The starting design was a 75-residue minibinder modelled against an ASPIC/UnbV domain-containing protein from an Acidobacteriota bacterium. Every structure and every effect on binding described here was inferred by computation, and none was observed in an experiment.

Target sequence: MNGPAYLLRNDGGNADHWMEIKTVGRESNRDGIGARVEVRTGAERQIDEVRSGGSYLSQNDLRLHFGLGSHVMVDEVTLRWPSGRVDRLRKVPANRLIIVEEGKGLVRAQP

Starting design: GGQEIDFSPIIEAAMEAYDRVMAAGSKRAAVDLIMRVATERHGAPDTPEMHRNVWEYLPPILRVARKRLAERAAQ

Modelled complex:
């Protein structure tokens, strides 16, 4: 019987929570290099910028990583694209890699 | 211009219908119930994109809902 209760098993419930964000530009460059991303959990804010890697071993990992500690949800994600466009996501649950496309917002979420 | 995507009505729906959602017989049934409550009672948009978001996010949504319900019960 595969009701949703089994979906909570082995989902990292005891570990620190996290969110990873991959940006896909449209008006901006395709990888979203230069996008500034702010993640807010309660009164805490974390800000990072999508940058090209410094070495060839890291060149394909443009994902941003945000540690969320005990927070199971992010109150707000603000993406400020190089084009000047601003996208916002509110009340986004933790523990997913989200793919955010400029102008479209959240287009995928995966474990 | 940018887009705004807001999981608030989804989380409220998951909290409101939590016991029914957890008792659902399949993931499809759980997602459909959350979306129905969210659109009918909490103002969520009834779009393919929001249905996909709930499908892809179901376990984390339920974790948020469970935690918020537990916090309310402790007050």
């Amino acid at each position: 019987m595969n009701g949703p209760a089994y979906l909570l098993r082995n989902d990292g419930g005891n570990a620190d929570h996290w969110m990873e964000i991959k940006t896909v530009g449209r008006e901006s460059n395709r990888d979203g290099i230069g996008a500034r991303v702010e993640v807010r959990t309660g009164a805490e804010r974390q800000i990072d910028e999508v940058r090209s890697g410094g070495s060839y071993l890291s060149q394909n990992d443009l994902r941003l990583h945000f540690g969320l500690g005990s927070h199971v949800m992010v109150d707000e994600v603000t993406l400020r694209w190089p084009s000047g466009r601003v996208d916002r996501l509110r009340k986004v649950p933790a523990n997913r890699l989200i793919i955010v496309e400029e102008g479209k917002g959240l287009v995928r979420a995966q474990p | 211009g940018g887009q705004e995507i807001d999981f608030s009505p989804i989380i409220e729906a998951a909290m409101e219908a939590y016991d029914r959602v957890m008792a659902a017989g399949s993931k499809r049934a759980a997602v459909d119930l959350i979306m129905r409550v969210a659109t009918e009672r909490h103002g969520a948009p009834d779009t393919p994109e929001m249905h996909r978001n709930v499908w892809e996010y179901l376990p984390p949504i339920l974790r948020v809902a469970r935690k918020r319900l537990a916090e309310r019960a402790a007050q």

The binder laid a short N-terminal strand alongside a target strand, with Gln3, Ile5 and the adjoining Phe7 making backbone hydrogen bonds to target Arg88 and Arg90. Its third helix lay across the neighboring surface, where Glu56 paired with target Arg108, Arg63 paired with target Asp11, and Tyr57 and Val64 rested against target Pro93. Each mutant was compared with the working design, meaning the best one up to that point.

## Mutant 1

Changing aspartate 6 to tyrosine and leucine 62 to phenylalanine put the design far behind in the prediction. Asp6, on the binder's strand, had rested against target Arg90, while Leu62 in the third helix only grazed target Pro4 and Leu8. The mutant had no reliable pose. Losing an acid beside an arginine may have mattered, as may the added bulk at either site.

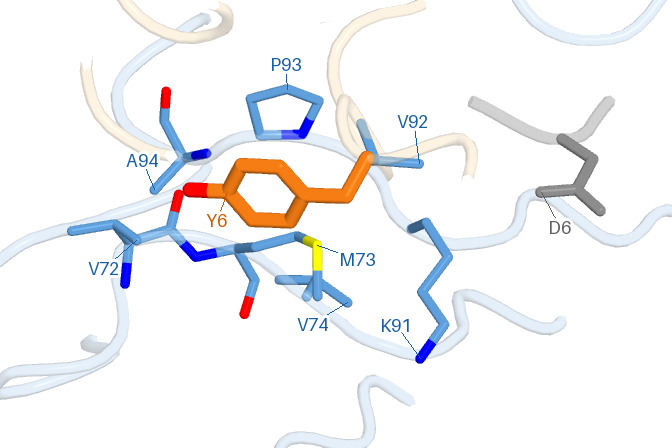
Aspartate 6 to tyrosine, overlaid on the earlier pose near target Lys91, Val92 and Pro93, with the old side chain gray, the new one orange and target residues blue. Here and below, any dashes link polar atoms that lie close in one sampled model; the text counts only contacts that most of the models share.

## Mutant 2

The calculation strongly disfavored alanine 24 to valine with glutamate 56 to lysine. Ala24, in a loop, had hardly met the target, but Glu56 had formed a salt bridge with target Arg108 and hydrogen bonds with target Arg96 and Ala109. No dependable complex emerged. A positive charge facing Arg108 seemed the likelier cause, although it was not tested alone.

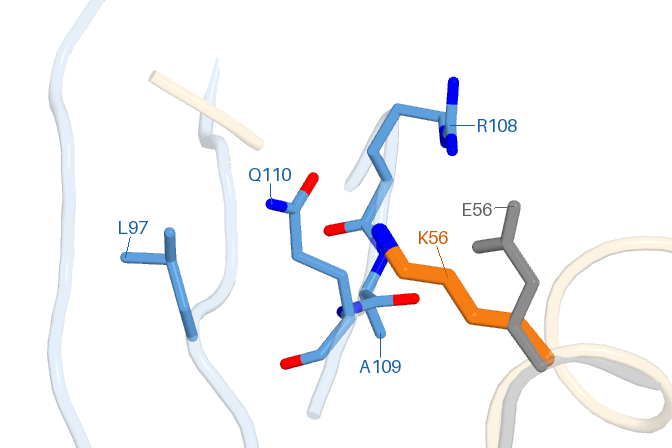
Glutamate 56 to lysine, overlaid on the earlier pose beside target Arg108 and Ala109.

## Mutant 3

Arginine 52 to glutamate and proline 59 to aspartate were together expected to reduce affinity sharply. In the third helix, Arg52 had hydrogen-bonded to the backbone of target Leu106 and Val107, and Pro59 had leaned on target Leu7. Neither acid kept a stable contact, and binder Glu56 lost its bridge to target Arg108. Glutamate cannot donate hydrogen bonds as arginine does, and aspartate is a poor partner for leucine.

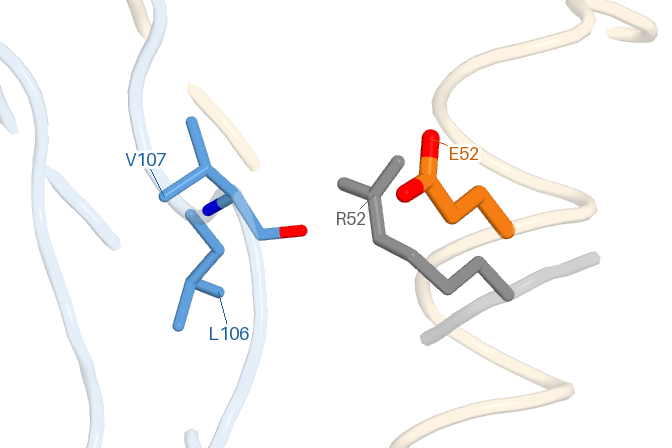
Arginine 52 to glutamate, with target Leu106 and Val107.

## Mutant 4

With isoleucine 5 to glutamate and arginine 66 to leucine, the design came out far behind in the prediction. Ile5 had sat in the paired strand, its side chain against target Leu89, Gly105 and Leu106, whereas Arg66 in the third helix merely brushed target Leu8. The mutant could not be placed with confidence, plausibly because it pushed a charge into a hydrophobic patch.

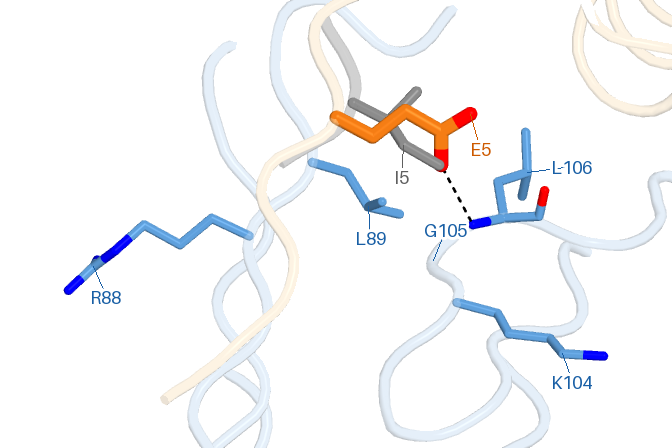
Isoleucine 5 to glutamate, near target Leu89, Gly105 and Leu106.

## Mutant 5

Valine 21 to alanine, paired with proline 60 to glutamine, was expected to hurt badly. Val21 in the first helix had only skimmed target Pro4, and Pro60 in the third had lain against target Arg96. The pose became uncertain, which such modest contacts did not readily explain.

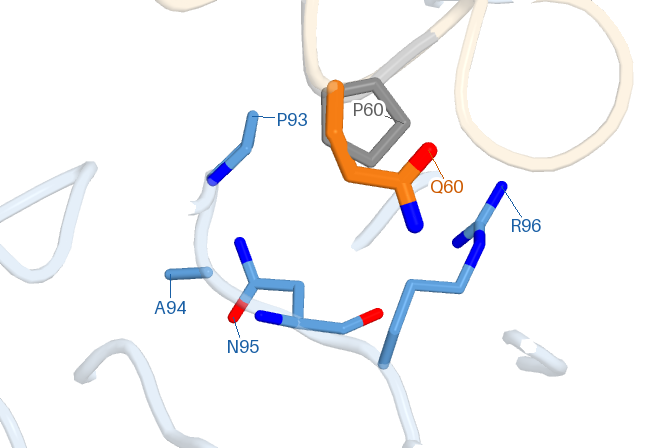
Proline 60 to glutamine, overlaid on the earlier pose near target Pro93 and Arg96.

## Mutant 6

Glycine 1 to lysine and aspartate 6 to tryptophan were heavily disfavored by the calculation. The terminal Gly1 had made a backbone hydrogen bond to target Arg85, and Asp6 had met target Arg90. Again no trustworthy pose was found. As in mutant 1, an aromatic ring replaced Asp6, and here the lysine also added positive charge to a segment facing arginines.

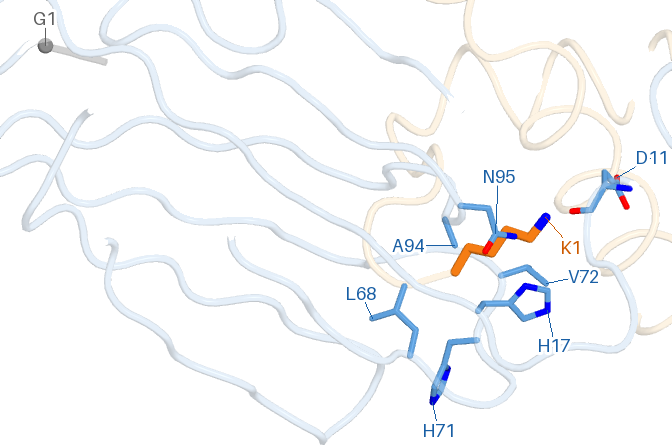
Glycine 1 to lysine, overlaid on the earlier pose, with target His17, His71 and Val72 among the residues drawn.

## Mutant 7

The combination of serine 8 to glutamate and arginine 68 to lysine came out ahead in the prediction. Position 8, in the first helix, touched target Lys91 only lightly before and after. Lys68 kept the third helix's contact with target Met73 without lying close to the like-charged Lys91, as Arg68 had. Binder Arg52 lost its hydrogen bond to target Leu106. A better charge balance around Lys91 was a possible explanation, though neither mutation could be credited alone. Both were carried into the working design.

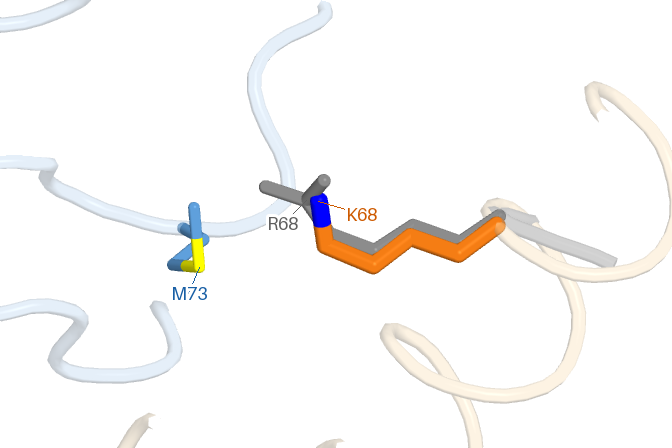
Arginine 68 to lysine, beside target Met73.

## Mutant 8

Isoleucine 5 to phenylalanine with methionine 22 to leucine left predicted affinity essentially unchanged. Phe5 preserved the strand's hydrogen bonds and still met target Leu89 and Leu106, though no longer Gly105. In the first helix, Leu22 only grazed target Pro4, Ala5 and Leu8, where methionine had made fuller contact. Position 5 apparently had room for another hydrophobic shape, but the pair was not kept.

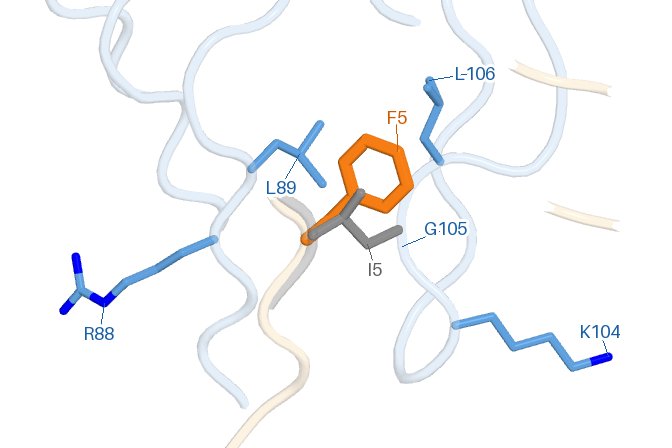
Isoleucine 5 to phenylalanine, near target Leu89 and Leu106.

## Mutant 9

A large loss of affinity was expected from phenylalanine 7 to valine plus isoleucine 11 to leucine. Both lay in the first helix, Phe7 against target Lys91, Val92, Pro93 and Leu106, and Ile11 against Lys91. The calculation produced no convincing complex. Valine was probably too small to cover the surface that the ring had occupied.

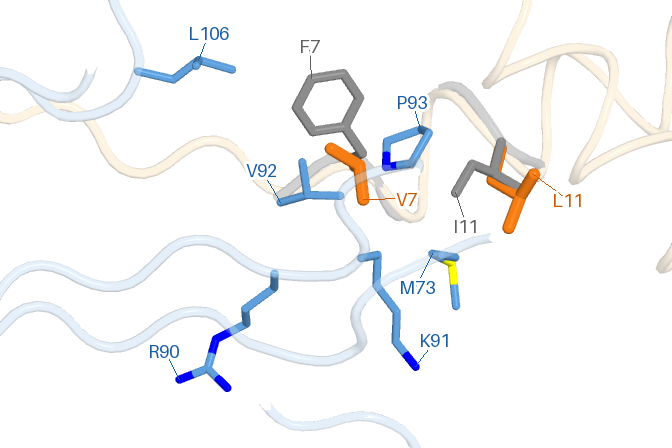
Phenylalanine 7 to valine and isoleucine 11 to leucine, overlaid on the earlier pose near target Lys91, Val92, Pro93 and Leu106.

## Mutant 10

Isoleucine 11 to methionine and lysine 67 to methionine fell behind in the prediction. Met11 left target Lys91 and only brushed Pro93. Met67, in the third helix, still touched target Val72 but could not reproduce the lysine's hydrogen bond to the backbone of target Ser70. Binder Arg63 and Val64 also lost packing, suggesting that this end of the helix sat less snugly.

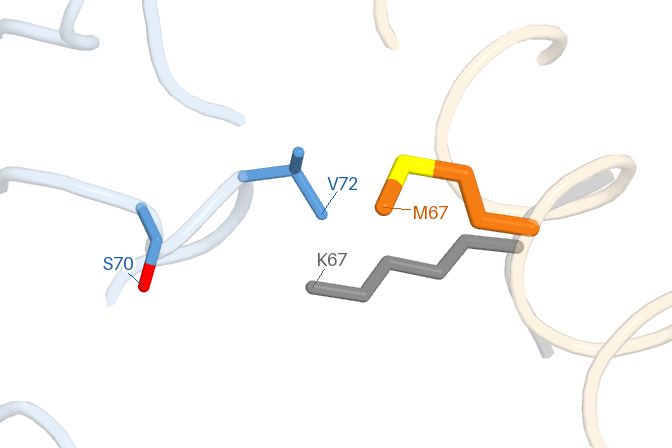
Lysine 67 to methionine, with target Ser70 and Val72.

## Mutant 11

The calculation was indifferent to serine 26 to alanine combined with asparagine 53 to valine. Both positions had been marginal contacts. Now the loop backbone at Ala26 hydrogen-bonded to target Tyr6, and Val53 in the third helix settled against target Leu106. These gains may have been offset by packing lost at binder Met22, Pro60 and Leu62. The working design stayed as it was.

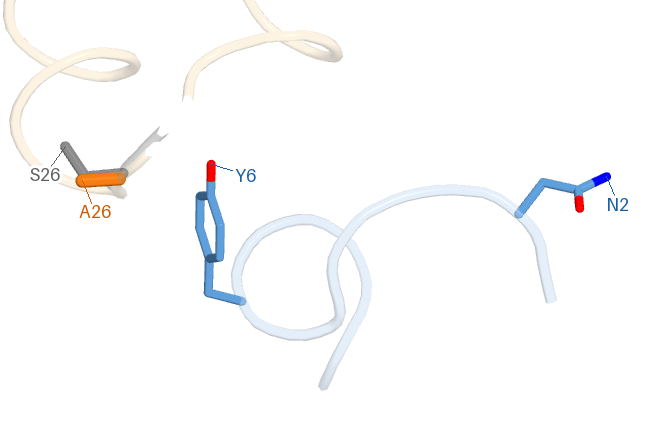
Serine 26 to alanine, near target Asn2 and Tyr6.

## Mutant 12

Glycine 1 to glutamate and glycine 2 to tyrosine were expected to hurt. Tyr2 gained packing on target Val86, but Glu1 lost the backbone hydrogen bond to target Arg85 and formed no salt bridge in its place. The flexibility of glycine may have helped the binder's tip follow the target strand.

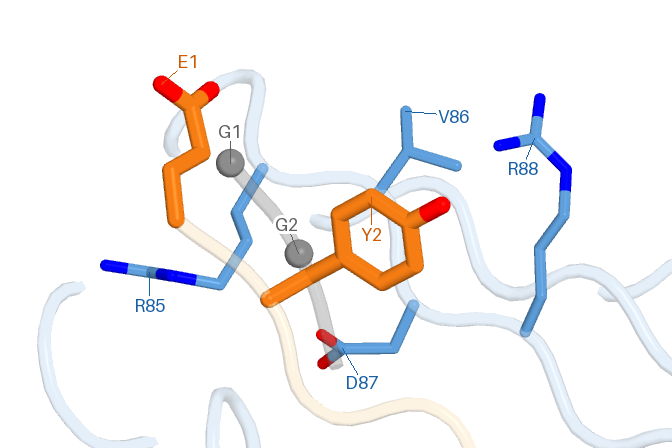
Glycine 1 to glutamate and glycine 2 to tyrosine, along target Arg85, Val86, Asp87 and Arg88.

## Mutant 13

Glutamate 4 to aspartate together with proline 60 to serine finished far behind in the prediction. On the strand, Asp4 lost the salt bridge to target Arg90, presumably for lack of reach. Ser60 kept target Pro93 and hydrogen-bonded to the backbone of Ala94, but let go of Arg96. Binder Glu56 also lost packing on target Arg108 and Ala109, so both the strand and the third helix gave up contacts.

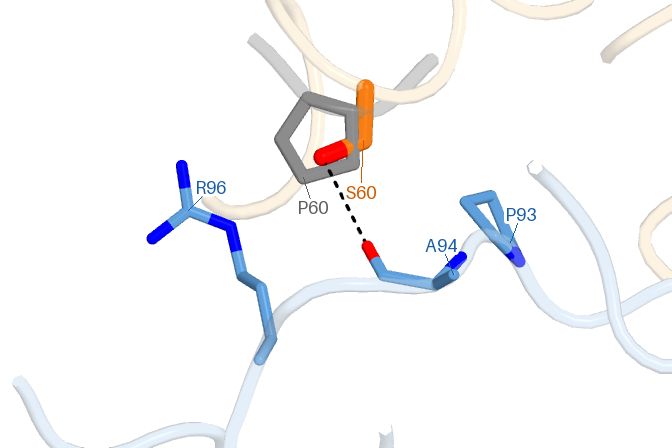
Proline 60 to serine, with target Pro93, Ala94 and Arg96.

## Mutant 14

The calculation favored tyrosine 57 to leucine with lysine 68 to arginine. Leu57 retained target Arg96 and Ala109 but gave up the tyrosine's contacts with Val92, Pro93 and Ile98, including a hydrogen bond. The restored Arg68 left target Met73 and again lay near the like-charged Lys91.

These local changes did not explain the gain. Farther away, however, binder Gly25 and Ser26 formed backbone hydrogen bonds to target Tyr6, and Met22 reached target Leu7, so the smaller residue at 57 may have let the binder settle differently. Both mutations entered the working design, which also retained Glu8.

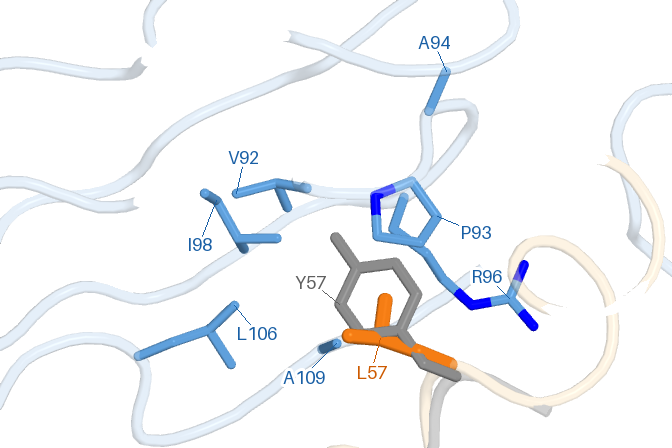
Tyrosine 57 to leucine, among target Val92, Pro93, Arg96, Ile98 and Ala109.

## Mutant 15

Isoleucine 11 to valine and leucine 62 to aspartate were expected neither to help nor to hurt. Ile11 had by now only light contact with target Met73 and Lys91, and valine had none that persisted. Asp62 met target Leu7 as leucine had. Its tolerance of a charge suggested that position 62 was partly exposed. Neither mutation was kept.

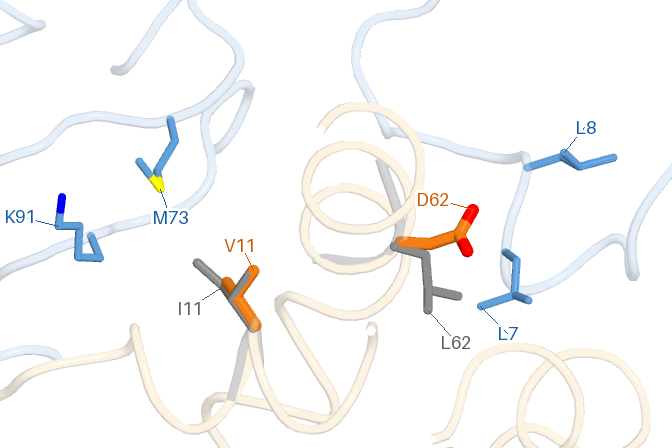
Leucine 62 to aspartate and isoleucine 11 to valine, with target Leu7, Leu8, Met73 and Lys91.

## Mutant 16

Methionine 22 to tryptophan and valine 64 to tryptophan were expected to reduce affinity greatly. Both rings kept the old contacts and extended them, Trp22 to target Pro4 and Trp64 to target Lys91. Yet binder Gly25 lost its hydrogen bond to target Tyr6, and binder Arg66 its salt bridge to target Asp11. The extra bulk may have propped the surfaces apart.

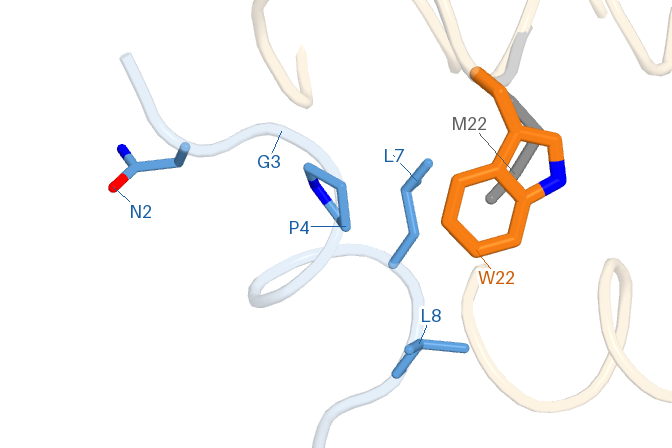
Methionine 22 to tryptophan, near target Pro4, Leu7 and Leu8.

## Mutant 17

The pair glutamate 4 to lysine and glycine 25 to leucine was disfavored by the calculation. Glu4 had bridged to target Arg88 and Arg90, which the like-charged lysine scarcely approached. In the loop, Leu25 lost the glycine's hydrogen bond to target Tyr6, and neighboring Ser26 lost its own. New packing against Tyr6 from binder Ala30 and Leu58 apparently did not compensate.

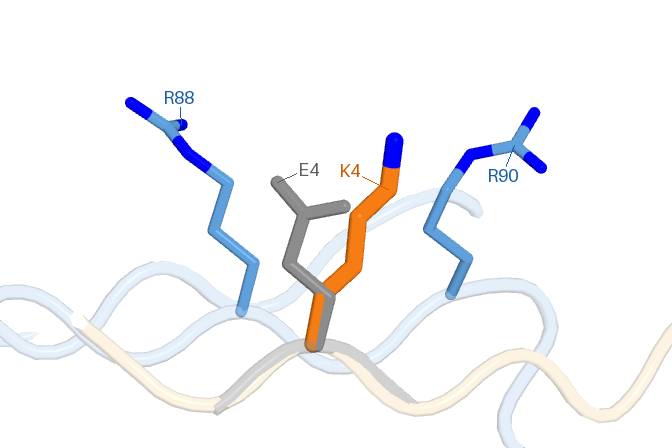
Glutamate 4 to lysine, facing target Arg88 and Arg90.

## Mutant 18

Isoleucine 11 to valine with serine 26 to glutamate came out level in the prediction. Val11 again stayed clear of the target. The loop's hydrogen bonds to target Tyr6 disappeared at both Gly25 and Glu26, while binder Leu58 gained packing there. Those bonds therefore seemed dispensable, and unlikely to explain mutants 14, 16 or 17 by themselves. The working design was unchanged.

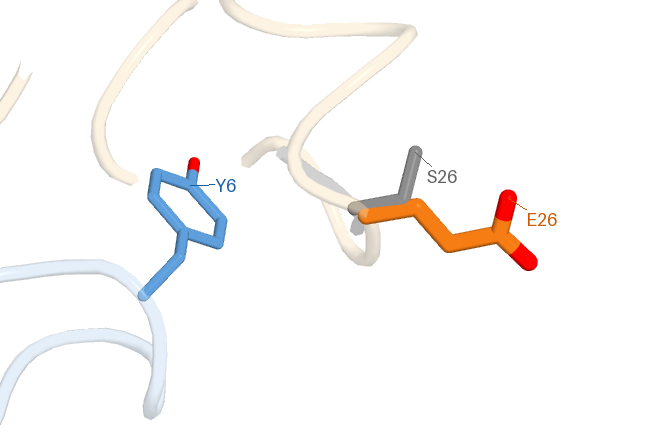
Serine 26 to glutamate, beside target Tyr6.

## Mutant 19

Phenylalanine 7 to isoleucine and isoleucine 11 to valine were strongly disfavored by the calculation. Phe7 had covered target Lys91, Val92 and Leu106, and without it no reliable pose was found. Since Val11 had been tolerated in mutants 15 and 18, suspicion fell on the loss of the aromatic ring, in agreement with mutant 9.

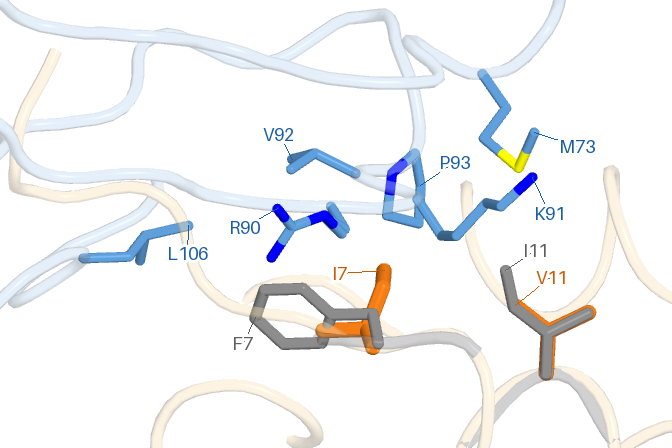
Phenylalanine 7 to isoleucine and isoleucine 11 to valine, overlaid on the earlier pose near target Lys91, Val92 and Leu106.

## The final design

The best design overall was mutant 14, which came out far ahead of the start in the prediction and had a confidently modelled interface. With position 68 back to arginine, its net mutations were serine 8 to glutamate and tyrosine 57 to leucine.

Final sequence: GGQEIDFEPIIEAAMEAYDRVMAAGSKRAAVDLIMRVATERHGAPDTPEMHRNVWELLPPILRVARKRLAERAAQ

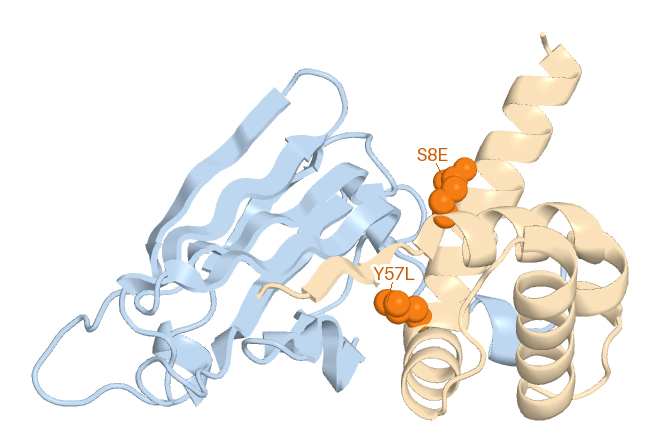
The final complex, with the target pale blue, the binder pale orange and the side chains that differ from the start as orange spheres.

## What the predictions favored

Because mutations came in pairs, these preferences remained inferences. The predictions favored a binder strand paired with target Arg88 and Arg90, carrying a full-length glutamate at position 4, isoleucine or phenylalanine at 5 and aspartate at 6. They favored flexible glycines before it, and after it the aromatic Phe7 against target Val92 and Leu106 and Glu8 near target Lys91.

Along the third helix, the favored design placed Glu56 against target Arg108, Arg63 and Arg66 against target Asp11, and Arg52 at the backbone of target Val107. Compact nonpolar residues, Leu57, Pro59, Pro60 and Val64, supplied the packing. Binder positions 26, 53 and 62 accepted some change, as did valine at 11.

The disfavored mutants argued for avoiding positive charge at binder positions 4 and 56, acids at 5, 52 and 59, smaller branched residues at 7, and large rings at 6, 22 and 64. Matched charges and side chains sized to their sites fared better in the predictions than extra contact gained through bulk.